# Substitutions in a minibinder against a Tegunavirus glutaredoxin domain-containing protein

Target, the glutaredoxin domain-containing protein from Tegunavirus: MIKVYGIPEEIHRCHACRTVKKLLDDVGASYEFIPVINKHGNDIIFDRELIKKLASLIGSKTLALSYPIVTFKNSPLNDLAALRSLLISLGHDSDLIEE

Starting minibinder: GPSDYYEESRKRHEEIIQIMVENKEEFKALVEKAKGKSSDEAIKLLKDFVKKLSKEDREVFEESFEDDNNGIIIFLPEVKFGADAVMNYLNEQQ

In silico complex, binder last:
Amino acid sequence: MIKVYGIPEEIHRCHACRTVKKLLDDVGASYEFIPVINKHGNDIIFDRELIKKLASLIGSKTLALSYPIVTFKNSPLNDLAALRSLLISLGHDSDLIEE
Amino acid sequence: GPSDYYEESRKRHEEIIQIMVENKEEFKALVEKAKGKSSDEAIKLLKDFVKKLSKEDREVFEESFEDDNNGIIIFLPEVKFGADAVMNYLNEQQ
């Protein structure tokens, strides 16, 4: 239900992806991680159609998107604060959510 | 409290996107050169594009390449998928 579209850290660094995954893991929230890139040999392959859909979803004028993009029921959460608020509304422990 | 570095990274990306749009003909030329190239080759071409910018604009890119969560790779979809994608999104987002 919560989806995290992002960059797999084994392929390329993404500190924000790590931060989001850690928050979700720490509170025990269920989520799906969906990579926008994959490796084929030594080359990095971009999921073109997924990136286009994400750009449309968040209203981006370009395909140079800031990852991760986090959605709940296919609606984007604009920042980490929105994600924390969602987790509280879903009944997760606010002490674990708020540092 | 909450980490807000997403917001600063996002603002920096918007500045970079604006520079790309302001230099769209040069960016379109980069896209043509990058057709069929590997990601490493596309990165080199993107860096060559950045070297041709004003010092102020070049420094914005270089700072993002080094200090960004994602670094240079988030710009590769624009390079590899073409300047037409940028123009299409600009027209749709009026």

All structures and outcomes here were computed, and none rests on a binding measurement.

## D57A

D57A was predicted to strengthen binding over the starting design. Neither side chain at this helix 4 position made lasting contact with the target, so the benefit was presumably indirect. Elsewhere, binder H13 traded target S66 for A64, while binder P2 reached target T19 and binder N69 hydrogen-bonded to the target's Y67 backbone. This variant became the template, the best design so far and the basis for further substitutions.

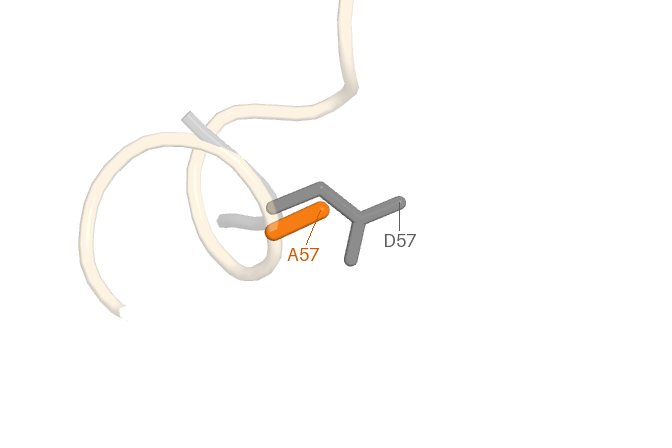
D57A, with no target residue near enough to draw; close-ups show old side chains in gray, new ones in orange and target residues in blue. Only one of the repeated predictions is pictured each time, with dashes for its possible hydrogen bonds; the description keeps to bonds found in a majority of the models.

## D67E

Lengthening this helix 4 aspartate was predicted to be severely damaging, and the variant could not be placed reliably on the target. Binder D67 had held no persistent contact, leaving the result unexplained. The template kept D67.

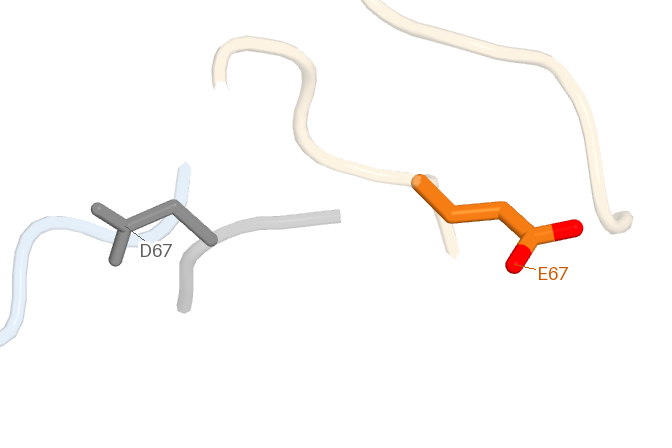
D67E laid onto the template's pose, with no target residue near enough to draw.

## P77A

With P77A, the design was predicted to bind better. In helix 5, proline had rested against target F46, I51 and L63, whereas alanine touched only F46. The pose shifted: binder H13 regained target S66, and binder E66 and N69 formed hydrogen bonds with target R13, although contacts with target T19, T62 and A64 were lost. Replacing proline may have relaxed the helix and let the binder settle differently. P77A joined the template.

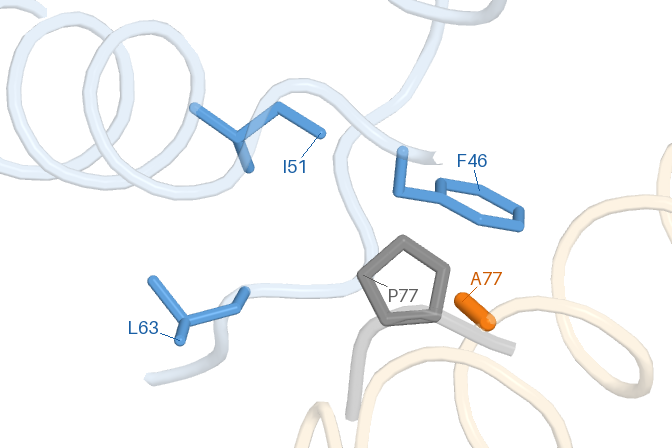
P77A beside target F46, I51 and L63.

## V31I/I74S/N91D

Together these substitutions were predicted to weaken binding, and none was kept. Binder positions 31 and 91 had no lasting target contact before or after, and position 74 in helix 5 only grazed target A64 as either residue. Binder I73 gained target F46. The contacts offered no clear cause.

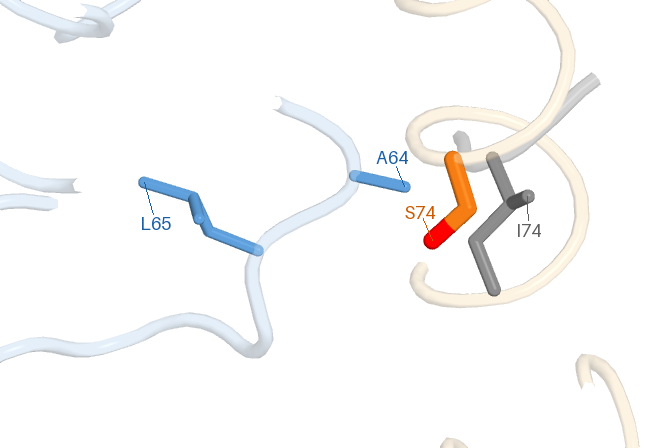
I74S from the triple variant, with target A64 and L65.

## I74S

On its own, I74S was also predicted to bind worse, so it could have accounted for the preceding loss. Serine lay against target A64 and hydrogen-bonded to the backbone of target L65, and binder I73 again reached target F46. These additions apparently did not repay the loss of a bulky nonpolar side chain, and isoleucine stayed.

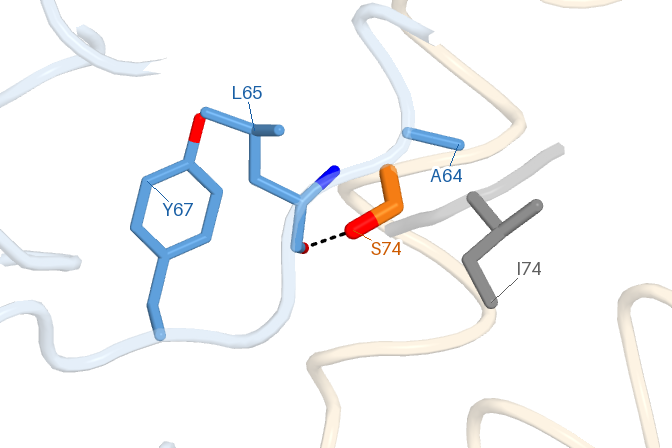
I74S with target A64, L65 and Y67.

## H13L

A large loss of binding was predicted for H13L in helix 1. Leucine preserved histidine's packing against target L65 and S66 but could not supply its hydrogen bond to the backbone of target A64. This stretch of target loop therefore seemed to need a polar partner as well as a close fit. H13 was retained.

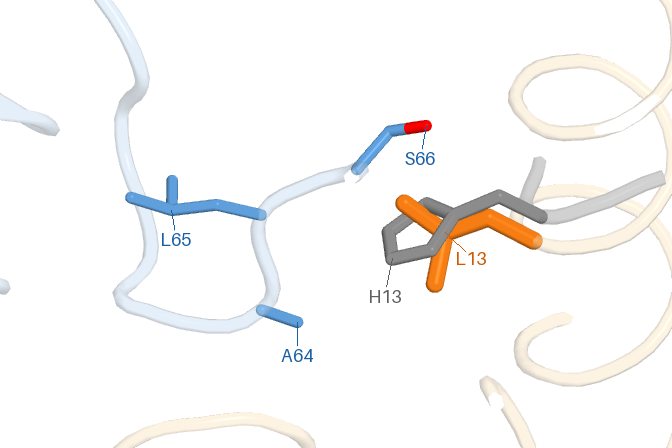
H13L against target A64, L65 and S66.

## E7D/E66Q/D68N

This combination was predicted to be damaging and was dropped. The binder's loop residue D68 had touched target H15 and hydrogen-bonded to the backbone of target H15 and A16, while asparagine only skimmed that region. Binder Q66 kept the main-chain bond to target R13, and binder D7 gained a bond to the target's L80 backbone. Lost anchoring by D68 was a plausible cause, though no variant isolated it.

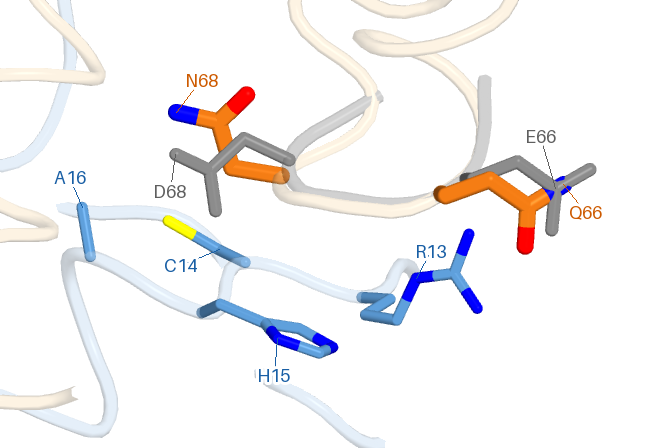
D68N and E66Q near target R13, C14, H15 and A16.

## A83I

A83I in helix 6 was predicted to weaken binding. Alanine had fitted against target L63 and A64, but isoleucine kept only L63, and binder F81 lost its own contact with L63. The branched side chain probably crowded a snug site, a cost that a new main-chain bond from binder D67 to target H15 did not offset. The template kept alanine.

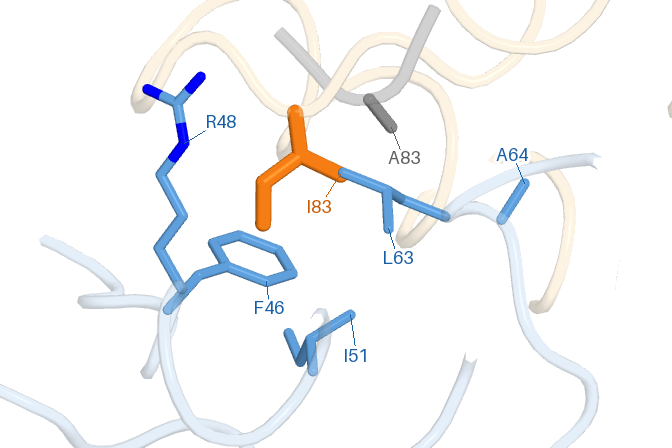
A83I among target F46, R48, I51, L63 and A64.

## A85H

Histidine at position 85 was predicted to bind worse than alanine and was not adopted. The contact made by this helix 6 residue moved from target T62 to L63, and binder D67 came against target H15. The exchange did not clearly explain the loss.

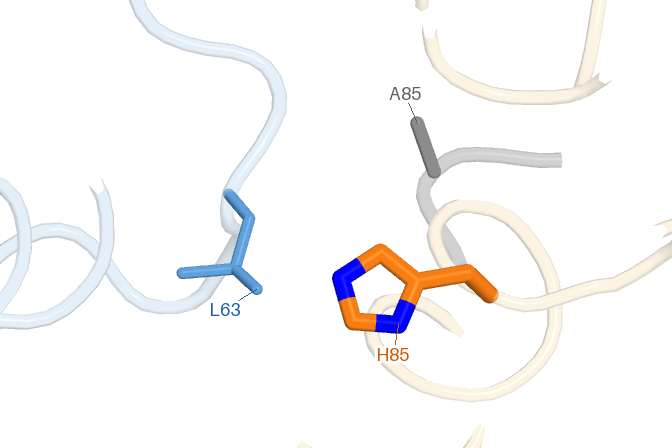
A85H beside target L63, with the old binder laid onto the new pose.

## R10G/I43Y/D67Y

The prediction for these three substitutions was weaker binding, so the template stood. Glycine removed the hydrogen bond from binder R10 to the backbone of target N78 and may also have loosened helix 1. Binder Y43 lost isoleucine's faint contact with target H12, whereas binder Y67 gained packing and a main-chain bond with target H15. Their separate effects could not be resolved.

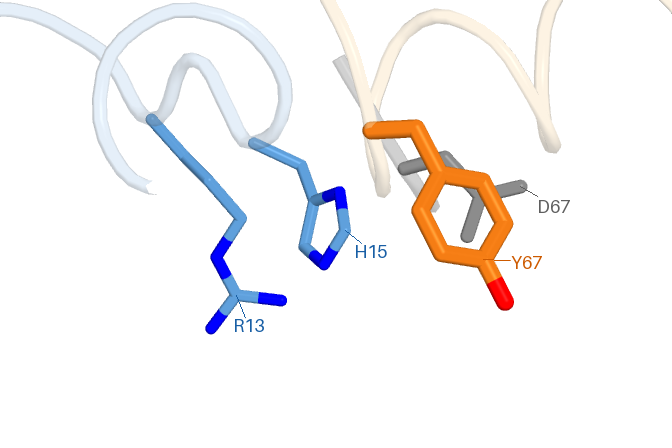
D67Y with target R13 and H15.

## D4G/F65W/A85R

This variant was predicted to bind far worse and was set aside. Binder position 4 lost its contact with target L80 and position 85 lost target T62, while tryptophan at 65 brushed target R13 just as phenylalanine had. Glycine in helix 1 or added positive charge in helix 6 might each have contributed.

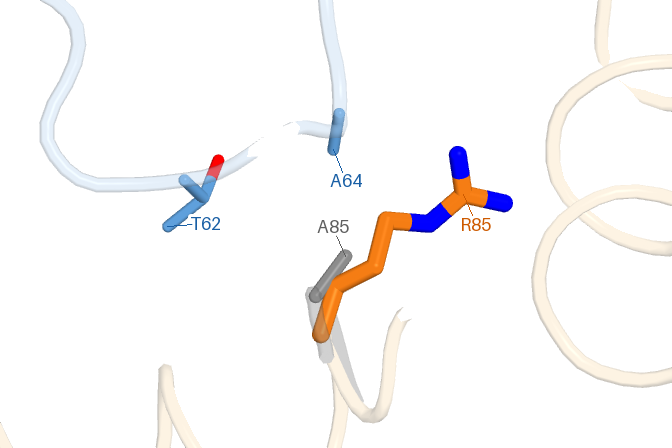
A85R near target T62 and A64.

## Y6E

Y6E was predicted to be damaging. The helix 1 tyrosine had covered target V20, P68, D79 and L80 and hydrogen-bonded to the P68 backbone. Glutamate touched only D79, likely leaving a nonpolar patch uncovered while bringing two acids together. Binder H13 gained a bond to the target's L65 backbone, but Y6 remained the preferred residue.

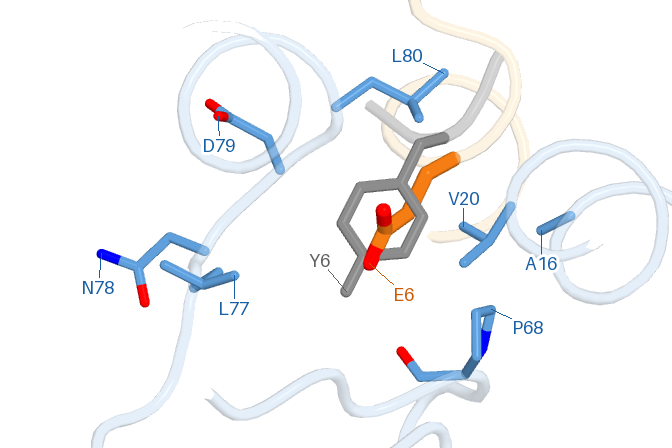
Y6E with target residues including V20, P68, D79 and L80.

## I43R/F81R/E92K

These substitutions were predicted to weaken binding sharply, and no dependable complex emerged. In the template, binder F81 had nestled among target F46, R48, I51 and L63, binder E92 had formed a salt bridge with target K61, and binder I43 had grazed target H12. Placing positive charges near R48 and K61 while removing an aromatic anchor could explain the result, though no single substitution could be blamed. None was carried forward.

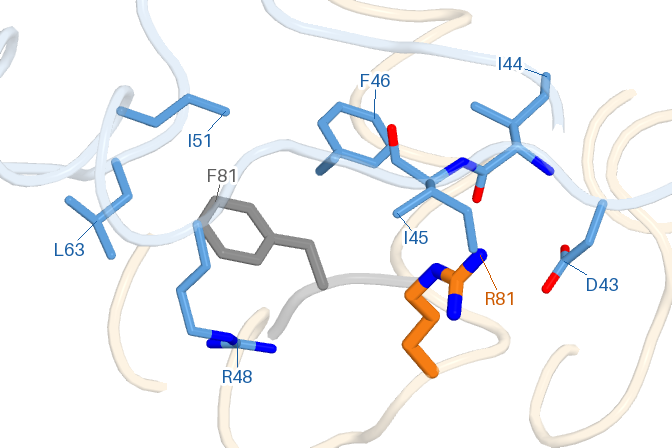
F81R laid onto the template's pose, with target residues including F46, R48, I51 and L63.

## E92R

E92R was predicted to be tolerated, with about the same binding. The salt bridge from helix 6 to target K61 gave way to simple packing against that lysine, suggesting that the charge pair was dispensable. The template kept E92.

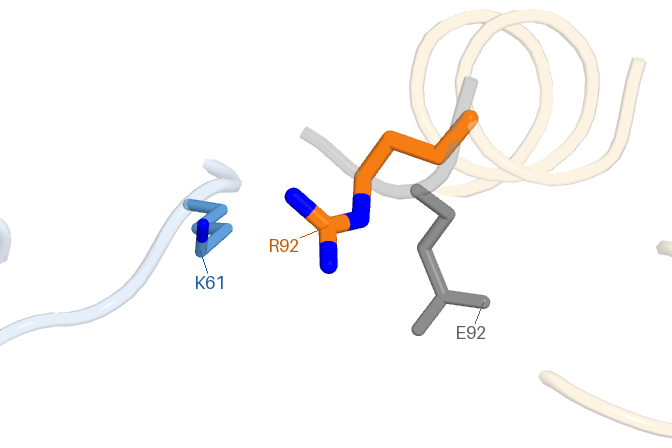
E92R beside target K61.

## D67E/N69G/A85E

This combination was predicted to be advantageous and became the template. Binder E85 exchanged alanine's contact with target T62 for salt bridges to target R48 and K52. Binder E67 bonded to target H15 through both main chain and side chain, where aspartate had made only glancing contact. In the adjoining binder loop, G69 bonded to target H12, replacing asparagine's bond to R13.

Binder F65 also bonded to target H12, binder H13 added a bond to target L65, and binder I73 reached target F46, while binder E66 and F81 lost target R13 and L63, respectively. D67E alone had been very damaging in an earlier template, so its effect appeared to depend on context, perhaps on P77A or glycine's flexibility. Credit could not be divided among the three.

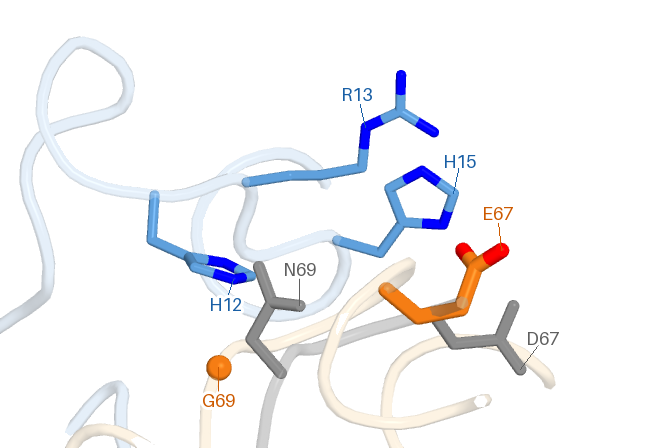
N69G and D67E with target H12, R13 and H15.

## E7D

Predicted binding was essentially unchanged by E7D. Neither acid at this helix 1 position engaged the target consistently, and the template kept E7.

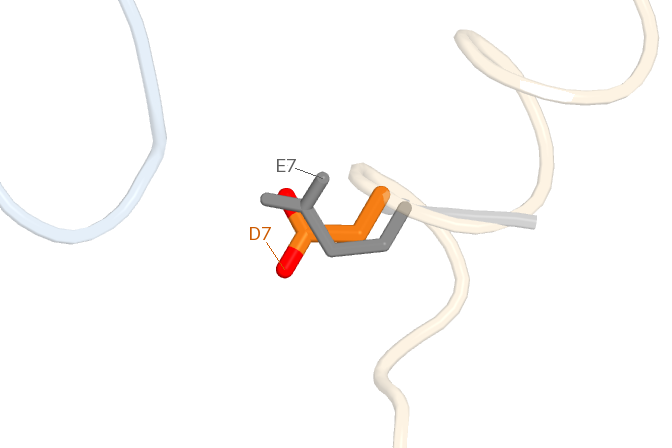
E7D, with no target residue near enough to draw.

## I74S

In the updated template, I74S was predicted to weaken binding greatly. Isoleucine now sat against target A64, and serine swapped that packing for a hydrogen bond to the target's L65 backbone. Binder Y89 lost target K52, although binder S39 and N70 gained hydrogen bonds. The closer fit of I74 may have made its replacement costlier than before, and it was retained.

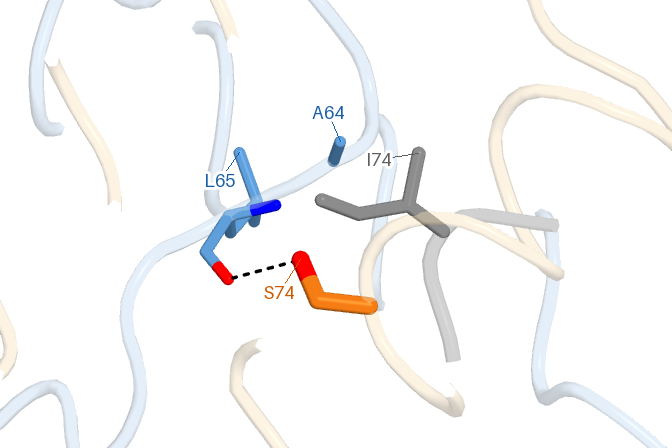
I74S beside target A64 and L65.

## Y6F/S64V/E67Q

Much worse binding was predicted for this variant, which was not kept. Binder F6 preserved tyrosine's packing and extended it to target V70 and L83. Binder Q67, however, held only the main-chain bond to target H15, binder V64 lost serine's slight contact with target H12, and binder Y89 lost target A55. Losing glutamate's side-chain bond may have mattered, but it was not tested separately.

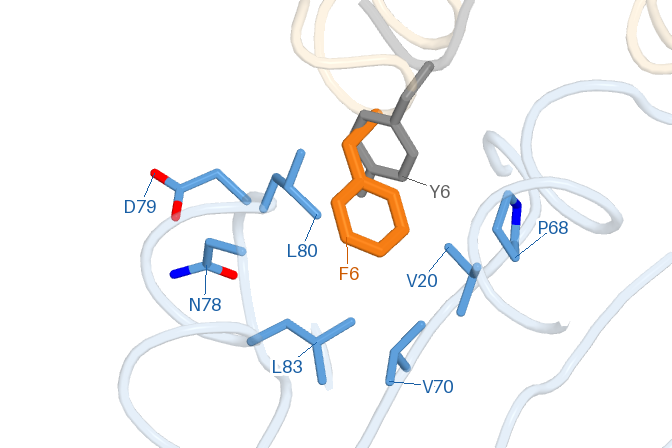
Y6F with target residues including V20, P68, V70, D79, L80 and L83.

## D57A/D67E/N69G/P77A/A85E

The best design carried these five substitutions. It was predicted to bind far better than the starting design, with a confidently modelled interface.

Final sequence: GPSDYYEESRKRHEEIIQIMVENKEEFKALVEKAKGKSSDEAIKLLKDFVKKLSKEAREVFEESFEEDGNGIIIFLAEVKFGADEVMNYLNEQQ

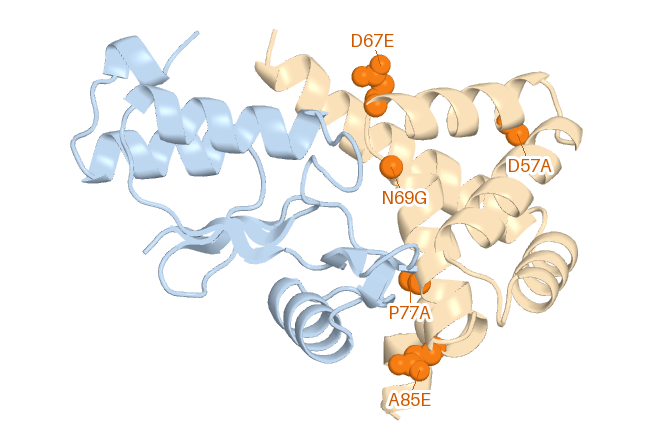
The final complex, with the target in pale blue, the binder in pale orange and side chains that differ from the start as orange spheres.

## What the target wanted from a binder

The predictions favored an aromatic residue at binder position 6 over target V20, P68 and L80, and a hydrogen-bonding histidine at 13 against the target's A64–S66 loop. They preferred nonpolar bulk at 74 and small alanines at 77 and 83, as well as at 57, away from the interface. In the final model, binder I73, L76, A77 and F81 surrounded target F46, while binder V86, Y89 and L90 paired with the backbone of target K61 and L63.

Glutamate at binder position 85 facing target R48 and K52, glutamate at 67 beside target H15, and glycine at 69 near target H12 were favored as a set. The predictions argued against an acid at 6, leucine at 13, serine at 74, isoleucine at 83 and histidine at 85. On weaker evidence from combined substitutions, they also discouraged arginine at 81 or 85, glycines in helix 1, and removing the charge at 67 or 68.